The site on this bacterial RAMA domain-containing protein poses a mixed chemical problem: leucines and isoleucines lie among charged side chains and loops with polar backbone groups. A binder has to cover the greasy parts without leaving the polar ones stranded from water.

Target sequence: MGYIEIADVTLQMIIDAGIILPGTSVYNSVDENIVGVLNEDGSITLDINGQLKNFPYPSGAARAIVNLSVNGWIFWKIKENNLFNTLKHYKDLYLKLNPLKNKI

Starting nanobody (VHH): DVQLVESGGGLVQPGGSLRLSCAASGFTVNDLTMSWFRQAPGKEREFIGAIWAGSDSTYYAVSEKGRFTISRDNSKNTLYLQMNSLRPEDTAVYYCAALDFGLSNDVDDVKRYWGQGTLVTVSS

In silico complex, binder last:
Amino acid sequence: MGYIEIADVTLQMIIDAGIILPGTSVYNSVDENIVGVLNEDGSITLDINGQLKNFPYPSGAARAIVNLSVNGWIFWKIKENNLFNTLKHYKDLYLKLNPLKNKI
Amino acid sequence: DVQLVESGGGLVQPGGSLRLSCAASGFTVNDLTMSWFRQAPGKEREFIGAIWAGSDSTYYAVSEKGRFTISRDNSKNTLYLQMNSLRPEDTAVYYCAALDFGLSNDVDDVKRYWGQGTLVTVSS
């Protein structure tokens, strides 16, 4: 549980900043036919062989697809304006629009 | 050029209701993701909720679920925030915002526009 005021940005924080719509589809970086759903709490739900499985983190969801340790922030993409952008893109946007708090 | 002008703020008693308006110019409100934020004295600006471009899909921060409703009226090019069951802790300046994701993978092409804010005071 990373309750630290440093820039450990979660998907839930990005959603709660109005940057990603929960319920949106996420797509893999390897097979664009694989589609997941981003939930309000930042978890990802996948349909794996006809069974819905829920993953609290993007890297765990990605590992379920490729069975390798991968960076889920790069693996998963969201389609906006006919472009696919990684989850990292939305994390970078969050940081741009909500600059890190400085201790003042 | 893009402008957002909030109105409808004022003094309201606890338990009361208030509807805020955000008149947009320079774009059609249906074309951009529109949001409401608020900033209480001494606090950081806080996200309330959003309504997505080209859609009636909305999302609200958990603490505001059930009390606040975001809508838009395309014929008036106006975004609304309906606030019910108001509490003293809802006292804040309320801001309308528009988010334009742009047409590239560059985060620097994403633009967020802000209104001037409208003050809501919920007196105890």

Every structure here, and every gain, loss or tie, is estimated by computation rather than measured. Each mutant is compared with its parent, the best design so far. Numbering runs sequentially along each chain, without an antibody scheme.

## F101L

The binder's F101, in CDR3, rests against target E80, Y90 and L93. Can leucine do the same job in F101L?

Prediction: The mutant ranks far worse, and no reliable binding arrangement emerges. This parent probably depends on the broad ring to seat CDR3.

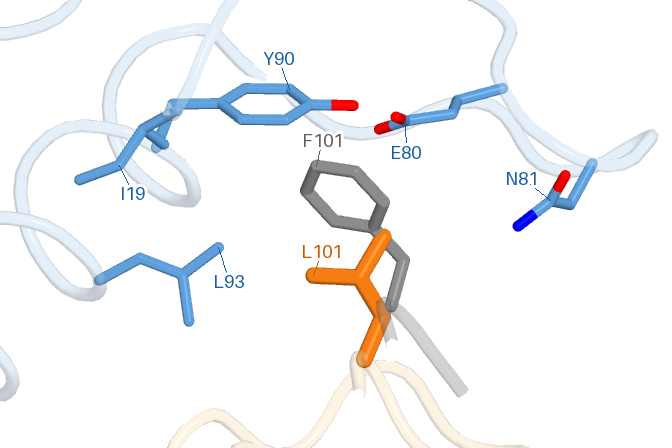
F101L near target E80, Y90 and L93, with the old side chain gray, the new one orange and target residues blue. These views use one predicted model apiece and draw its polar contacts as dashes; the text goes by what most predictions agree on, which may be fewer bonds.

## G102F

Next door, G102 hydrogen-bonds through its backbone to target N81. What happens when G102F adds a ring?

Prediction: It ranks far lower, with no convincing placement on the target. The loop may need glycine's small size or backbone freedom.

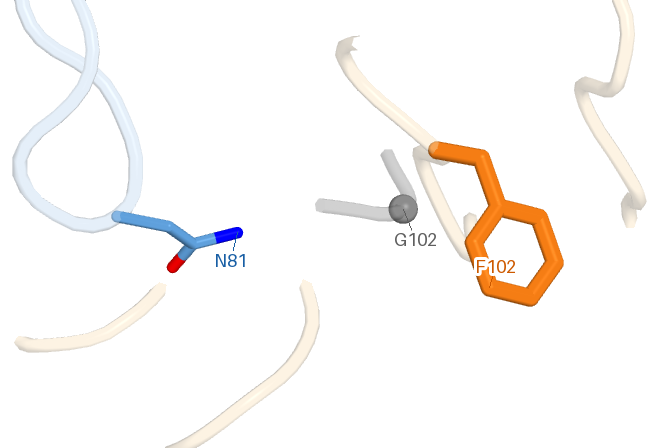
G102F beside target N81.

## W52L

In CDR2, W52 lies against target I19, I20 and L21. Does W52L suit these hydrophobic neighbours?

Prediction: This is a far poorer predicted binder, with no dependable pose. Hydrophobicity alone seems insufficient, and leucine may lack the reach.

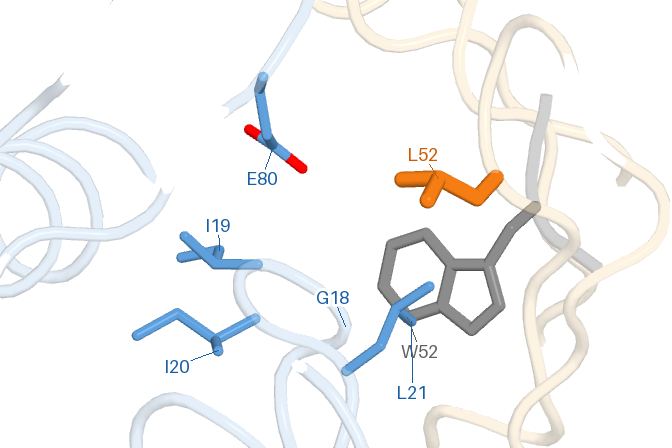
W52L near target I19, I20 and L21.

## T58V and G102Q

T58 in CDR2 grazes target L21, while G102 bonds to target N81. How do T58V and G102Q fare together?

Prediction: The pair comes out far behind, and the complex cannot be modelled with confidence. Losing glycine again is a plausible cause, though the replacements are not separated.

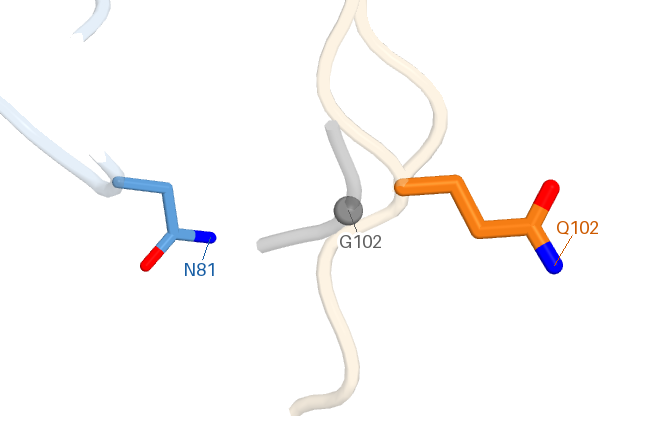
G102Q beside target N81, with the mutant overlaid on the parent's pose.

## W52I and N105P

W52 covers target I19 to L21, and N105 in CDR3 hydrogen-bonds to target N85 and, through its backbone, H89. What follows from W52I with N105P?

Prediction: The mutant ranks far worse and finds no settled pose. Isoleucine shortens the reach, and proline lacks both the side-chain amide and the backbone NH, so either could be responsible.

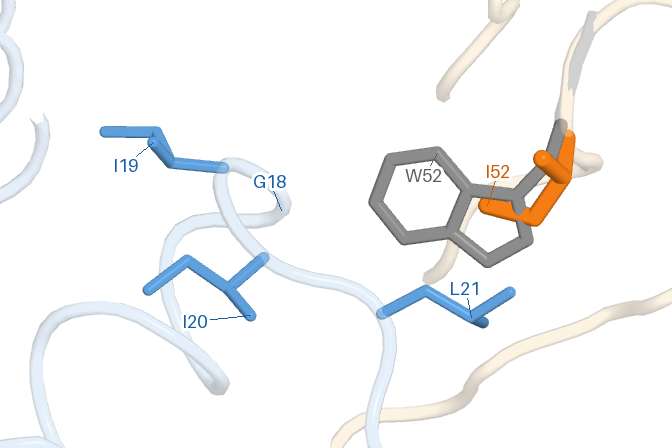
W52I near target I19, I20 and L21, overlaid on the parent's pose.

## W52R

W52R exchanges the ring on target I19, I20 and L21 for a long, charged side chain. How does this loop receive it?

Prediction: The mutant ranks better and becomes the parent. R52 still touches L21 and hydrogen-bonds to target T24 and the backbone of P22, while binder A50 also meets L21. Arginine probably fits because its stem covers the leucine and its tip satisfies polar groups beyond.

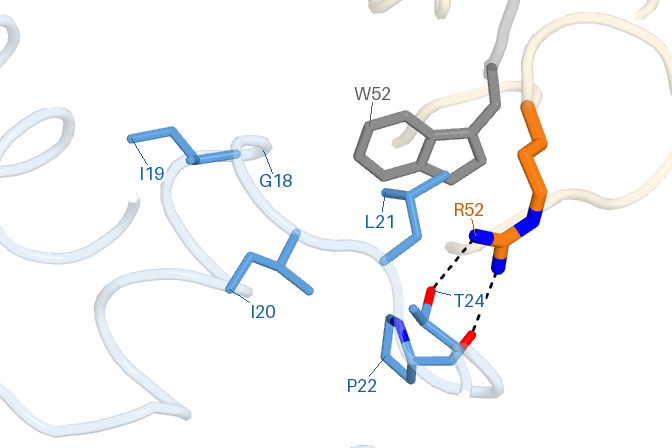
W52R near target L21, P22 and T24.

## R52S and Y59F

R52 now engages target L21, P22 and T24, and Y59, also in CDR2, contacts target I15, L21, P22 and E40. What does trimming both, with R52S and Y59F, do?

Prediction: It ranks lower. S52 only brushes L21, and F59 keeps every neighbour but L21, although framework E44 gains a salt bridge to target K101. The lost arginine bonds are a likely cost, but Y59F may contribute.

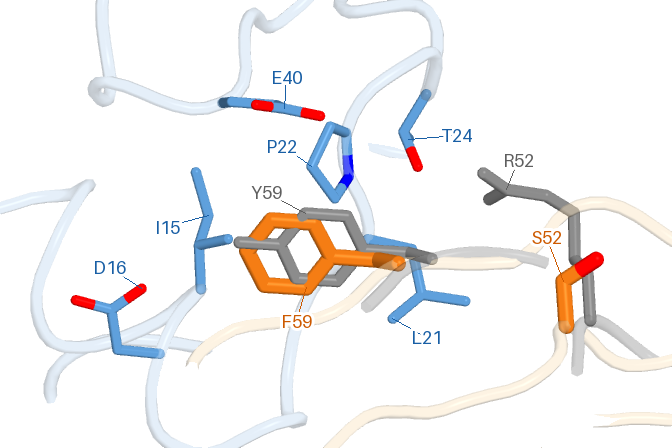
R52S and Y59F near target I15, L21, P22, T24 and E40.

## D100P

D100 in CDR3 makes only glancing contact with target N81. What if D100P stiffens the loop here?

Prediction: The mutant comes out behind. P100 has no lasting target contact, and three binder-to-target links disappear: R52 to T24, G102 to N81 and D108 to K96. Binder V110 gains a backbone bond to K96, but proline probably shifts the loop unfavorably overall.

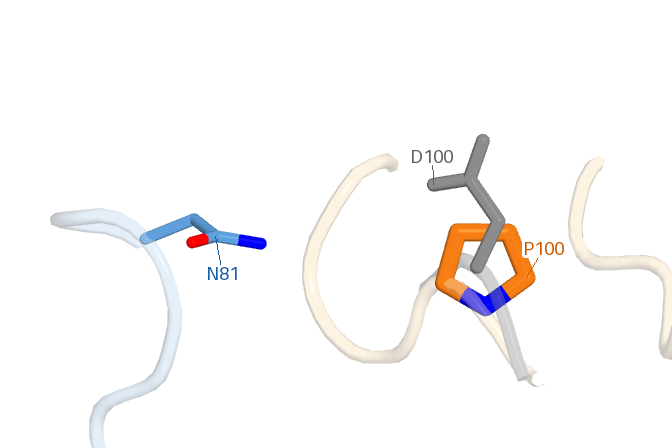
D100P beside target N81.

## V110M

V110 in CDR3 sits against L93 on a target helix. How does the longer side chain of V110M fare?

Prediction: It ranks worse. M110 reaches target H89 as well as L93 and makes a backbone bond to K96, while framework F47 loses target A17. The extra length may nudge the binder out of position elsewhere.

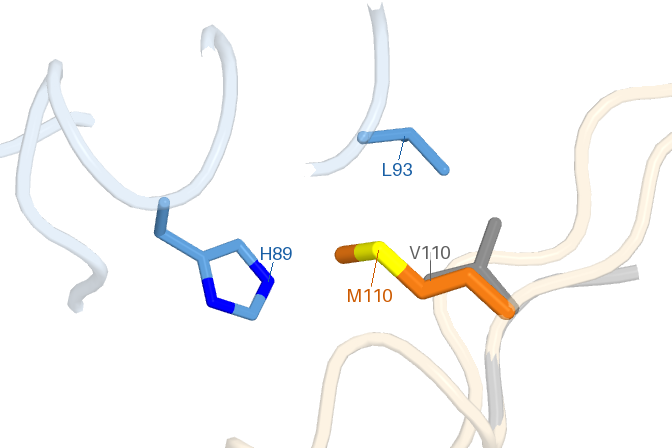
V110M near target H89 and L93.

## G102T

G102 still offers its backbone to target N81. Is there room for the modest side chain of G102T?

Prediction: The mutant ranks far lower. T102 merely skims target L83, binder N105 loses its bonds to target F84 and N85, and R52 loses target T24. All three mutants lacking this glycine fall far behind, suggesting that the loop's shape depends on it.

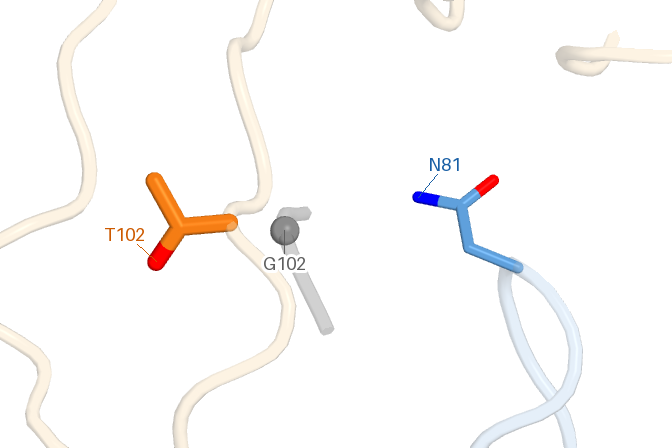
G102T beside target N81.

## T33R

T33 in CDR1 scarcely reaches target L21. What does T33R bring to this part of the site?

Prediction: It ranks higher and is carried forward. R33 lies on L21, hydrogen-bonds to the target backbone at G18 and I19, and forms a salt bridge with target E80. Binder R52 trades T24 for the L21 backbone, and V110 and R112 gain bonds to target K96 and L97, respectively. This polar pairing apparently outweighs lost packing of binder F47 on D16 and F101 on L93.

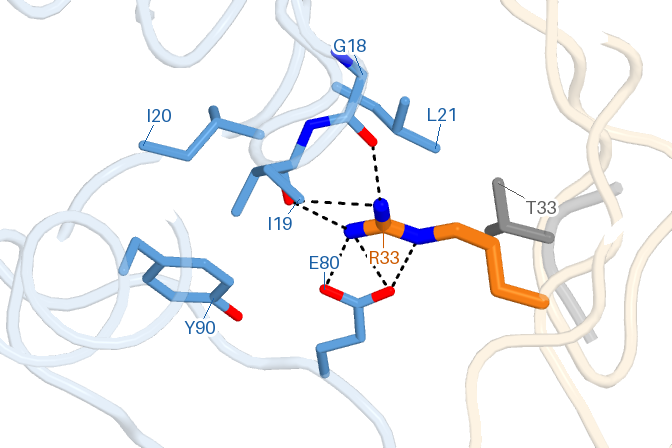
T33R near target G18, I19, L21 and E80.

## R52F

R52 contacts target L21 and bonds to the backbone of L21 and P22. With R33 in place, can R52F serve here?

Prediction: The result is a poorer predicted binder. F52 keeps the L21 contact but cannot donate hydrogen bonds from its ring, which points to the value of arginine's polar tip.

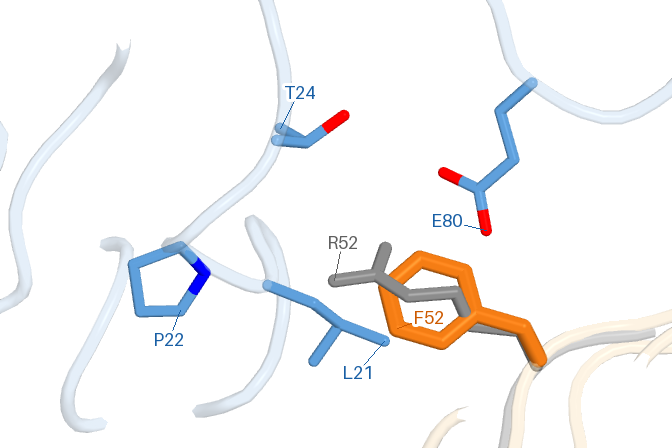
R52F near target L21, P22 and T24.

## L99M

L99 in CDR3 lightly touches target L97. Does the more flexible L99M make a difference?

Prediction: It ranks about the same, and the parent stays. M99 grazes target I19, L93 and L97, while binder V110 loses its bond to K96. Neither side chain seems to engage firmly enough to matter.

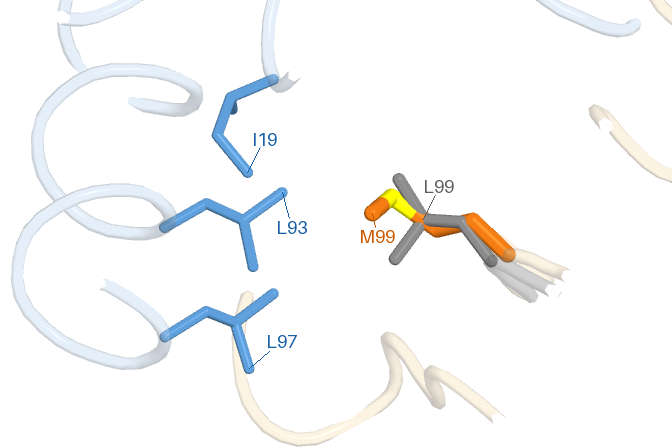
L99M near target I19, L93 and L97.

## S104F

S104 in CDR3 sits at the edge of target L83. What comes of placing a ring there with S104F?

Prediction: The mutant comes out behind. F104 still hardly meets L83, and contacts shuffle elsewhere: binder F101 swaps target Y90 for L93, F37 takes over target A17 from F47, and R52 loses its L21 bond as N105 gains one to E80. The ring may disturb the fit without being usefully buried.

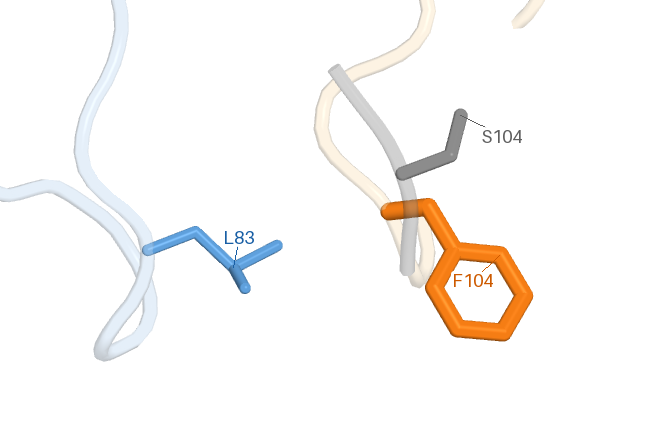
S104F beside target L83.

## L103V

The neighbouring L103 also just brushes target L83. Does shortening it with L103V matter?

Prediction: The mutant ranks roughly level, so the parent is kept. V103 has the same faint contact, suggesting that this side chain carries little of the interface.

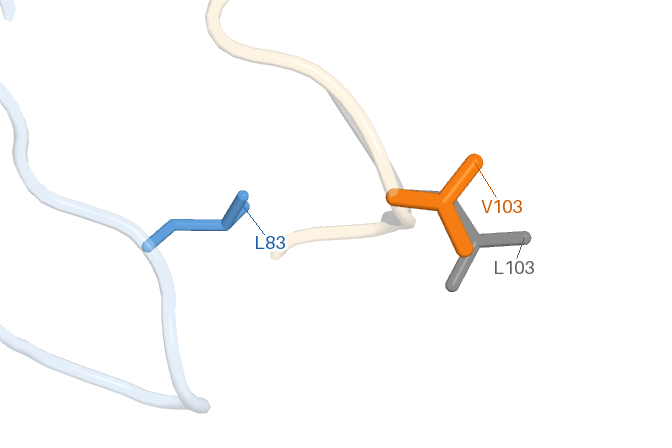
L103V beside target L83.

## R112W

R112, late in CDR3, leans on target L97 and hydrogen-bonds to its backbone. What happens when R112W trades charge for an aromatic surface?

Prediction: This mutant ranks better and becomes the parent. W112 keeps a bond to the L97 backbone and lies against target P99. In the framework, F37 gains target P99 and L100, and R45 bonds to the P99 backbone. Binder V107 loses target D92, and both V107 and V110 lose their bonds to K96. Tryptophan probably suits the spot by offering both a hydrogen-bond donor and a flat face for proline.

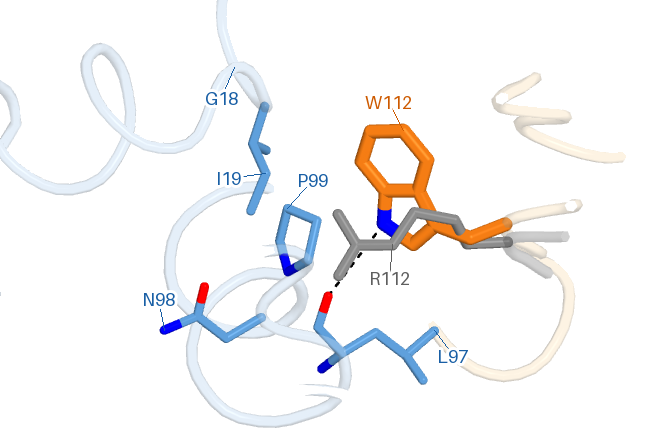
R112W near target L97, N98 and P99.

## F101L and D108Q

F101 now touches target E80 and Y90, and D108 in CDR3 forms a salt bridge with target K96. How does this parent respond to F101L with D108Q?

Prediction: The pair comes out ahead, and both replacements are kept. L101 contacts E80, Q108 barely reaches K96, and binder V110 and W112 both gain packing against target L97. F101L alone ranks far worse in the starting design, so either the intervening replacements or D108Q may make the ring dispensable. Neither member of the pair can take the credit alone.

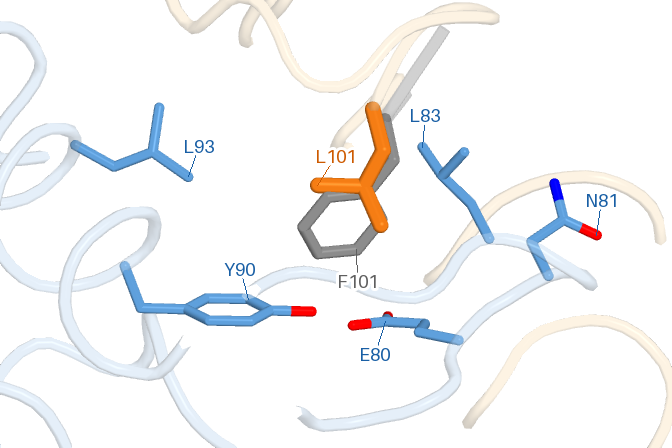
F101L near target E80, N81, Y90 and L93.

## What the target wants

The best design overall carries T33R, W52R, F101L, D108Q and R112W. It ranks far better than the start, and its interface is predicted with confidence.

Final sequence: DVQLVESGGGLVQPGGSLRLSCAASGFTVNDLRMSWFRQAPGKEREFIGAIRAGSDSTYYAVSEKGRFTISRDNSKNTLYLQMNSLRPEDTAVYYCAALDLGLSNDVQDVKWYWGQGTLVTVSS

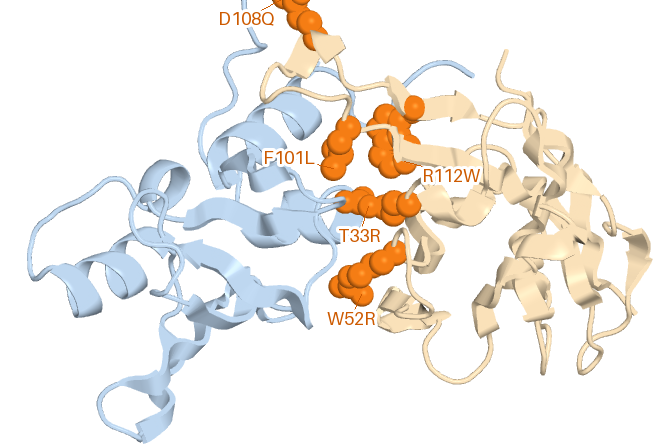
The final complex, with the target pale blue, the binder pale orange and side chains that differ from the start as orange spheres.

The predictions favor side chains that both pack and donate hydrogen bonds. Arginines at binder positions 33 and 52 cover target L21 and bond to the surrounding backbone, with R33 also pairing with target E80. Tryptophan at 112 engages target L97 and P99, while framework F37, R45 and W114 meet the target's tail. Binder Y59 supplies an aromatic surface, N105 hydrogen-bonds to target F84, N85 and H89, and compact V107 and V110 fit the helix around target L93.

They also favor keeping glycine at 102 and avoiding proline at 100, phenylalanine at 104, methionine at 110, and short or purely hydrophobic side chains at 52. Conservative replacements at 99 and 103 change little, whereas the best choice at 101 appears to depend on the rest of the binder.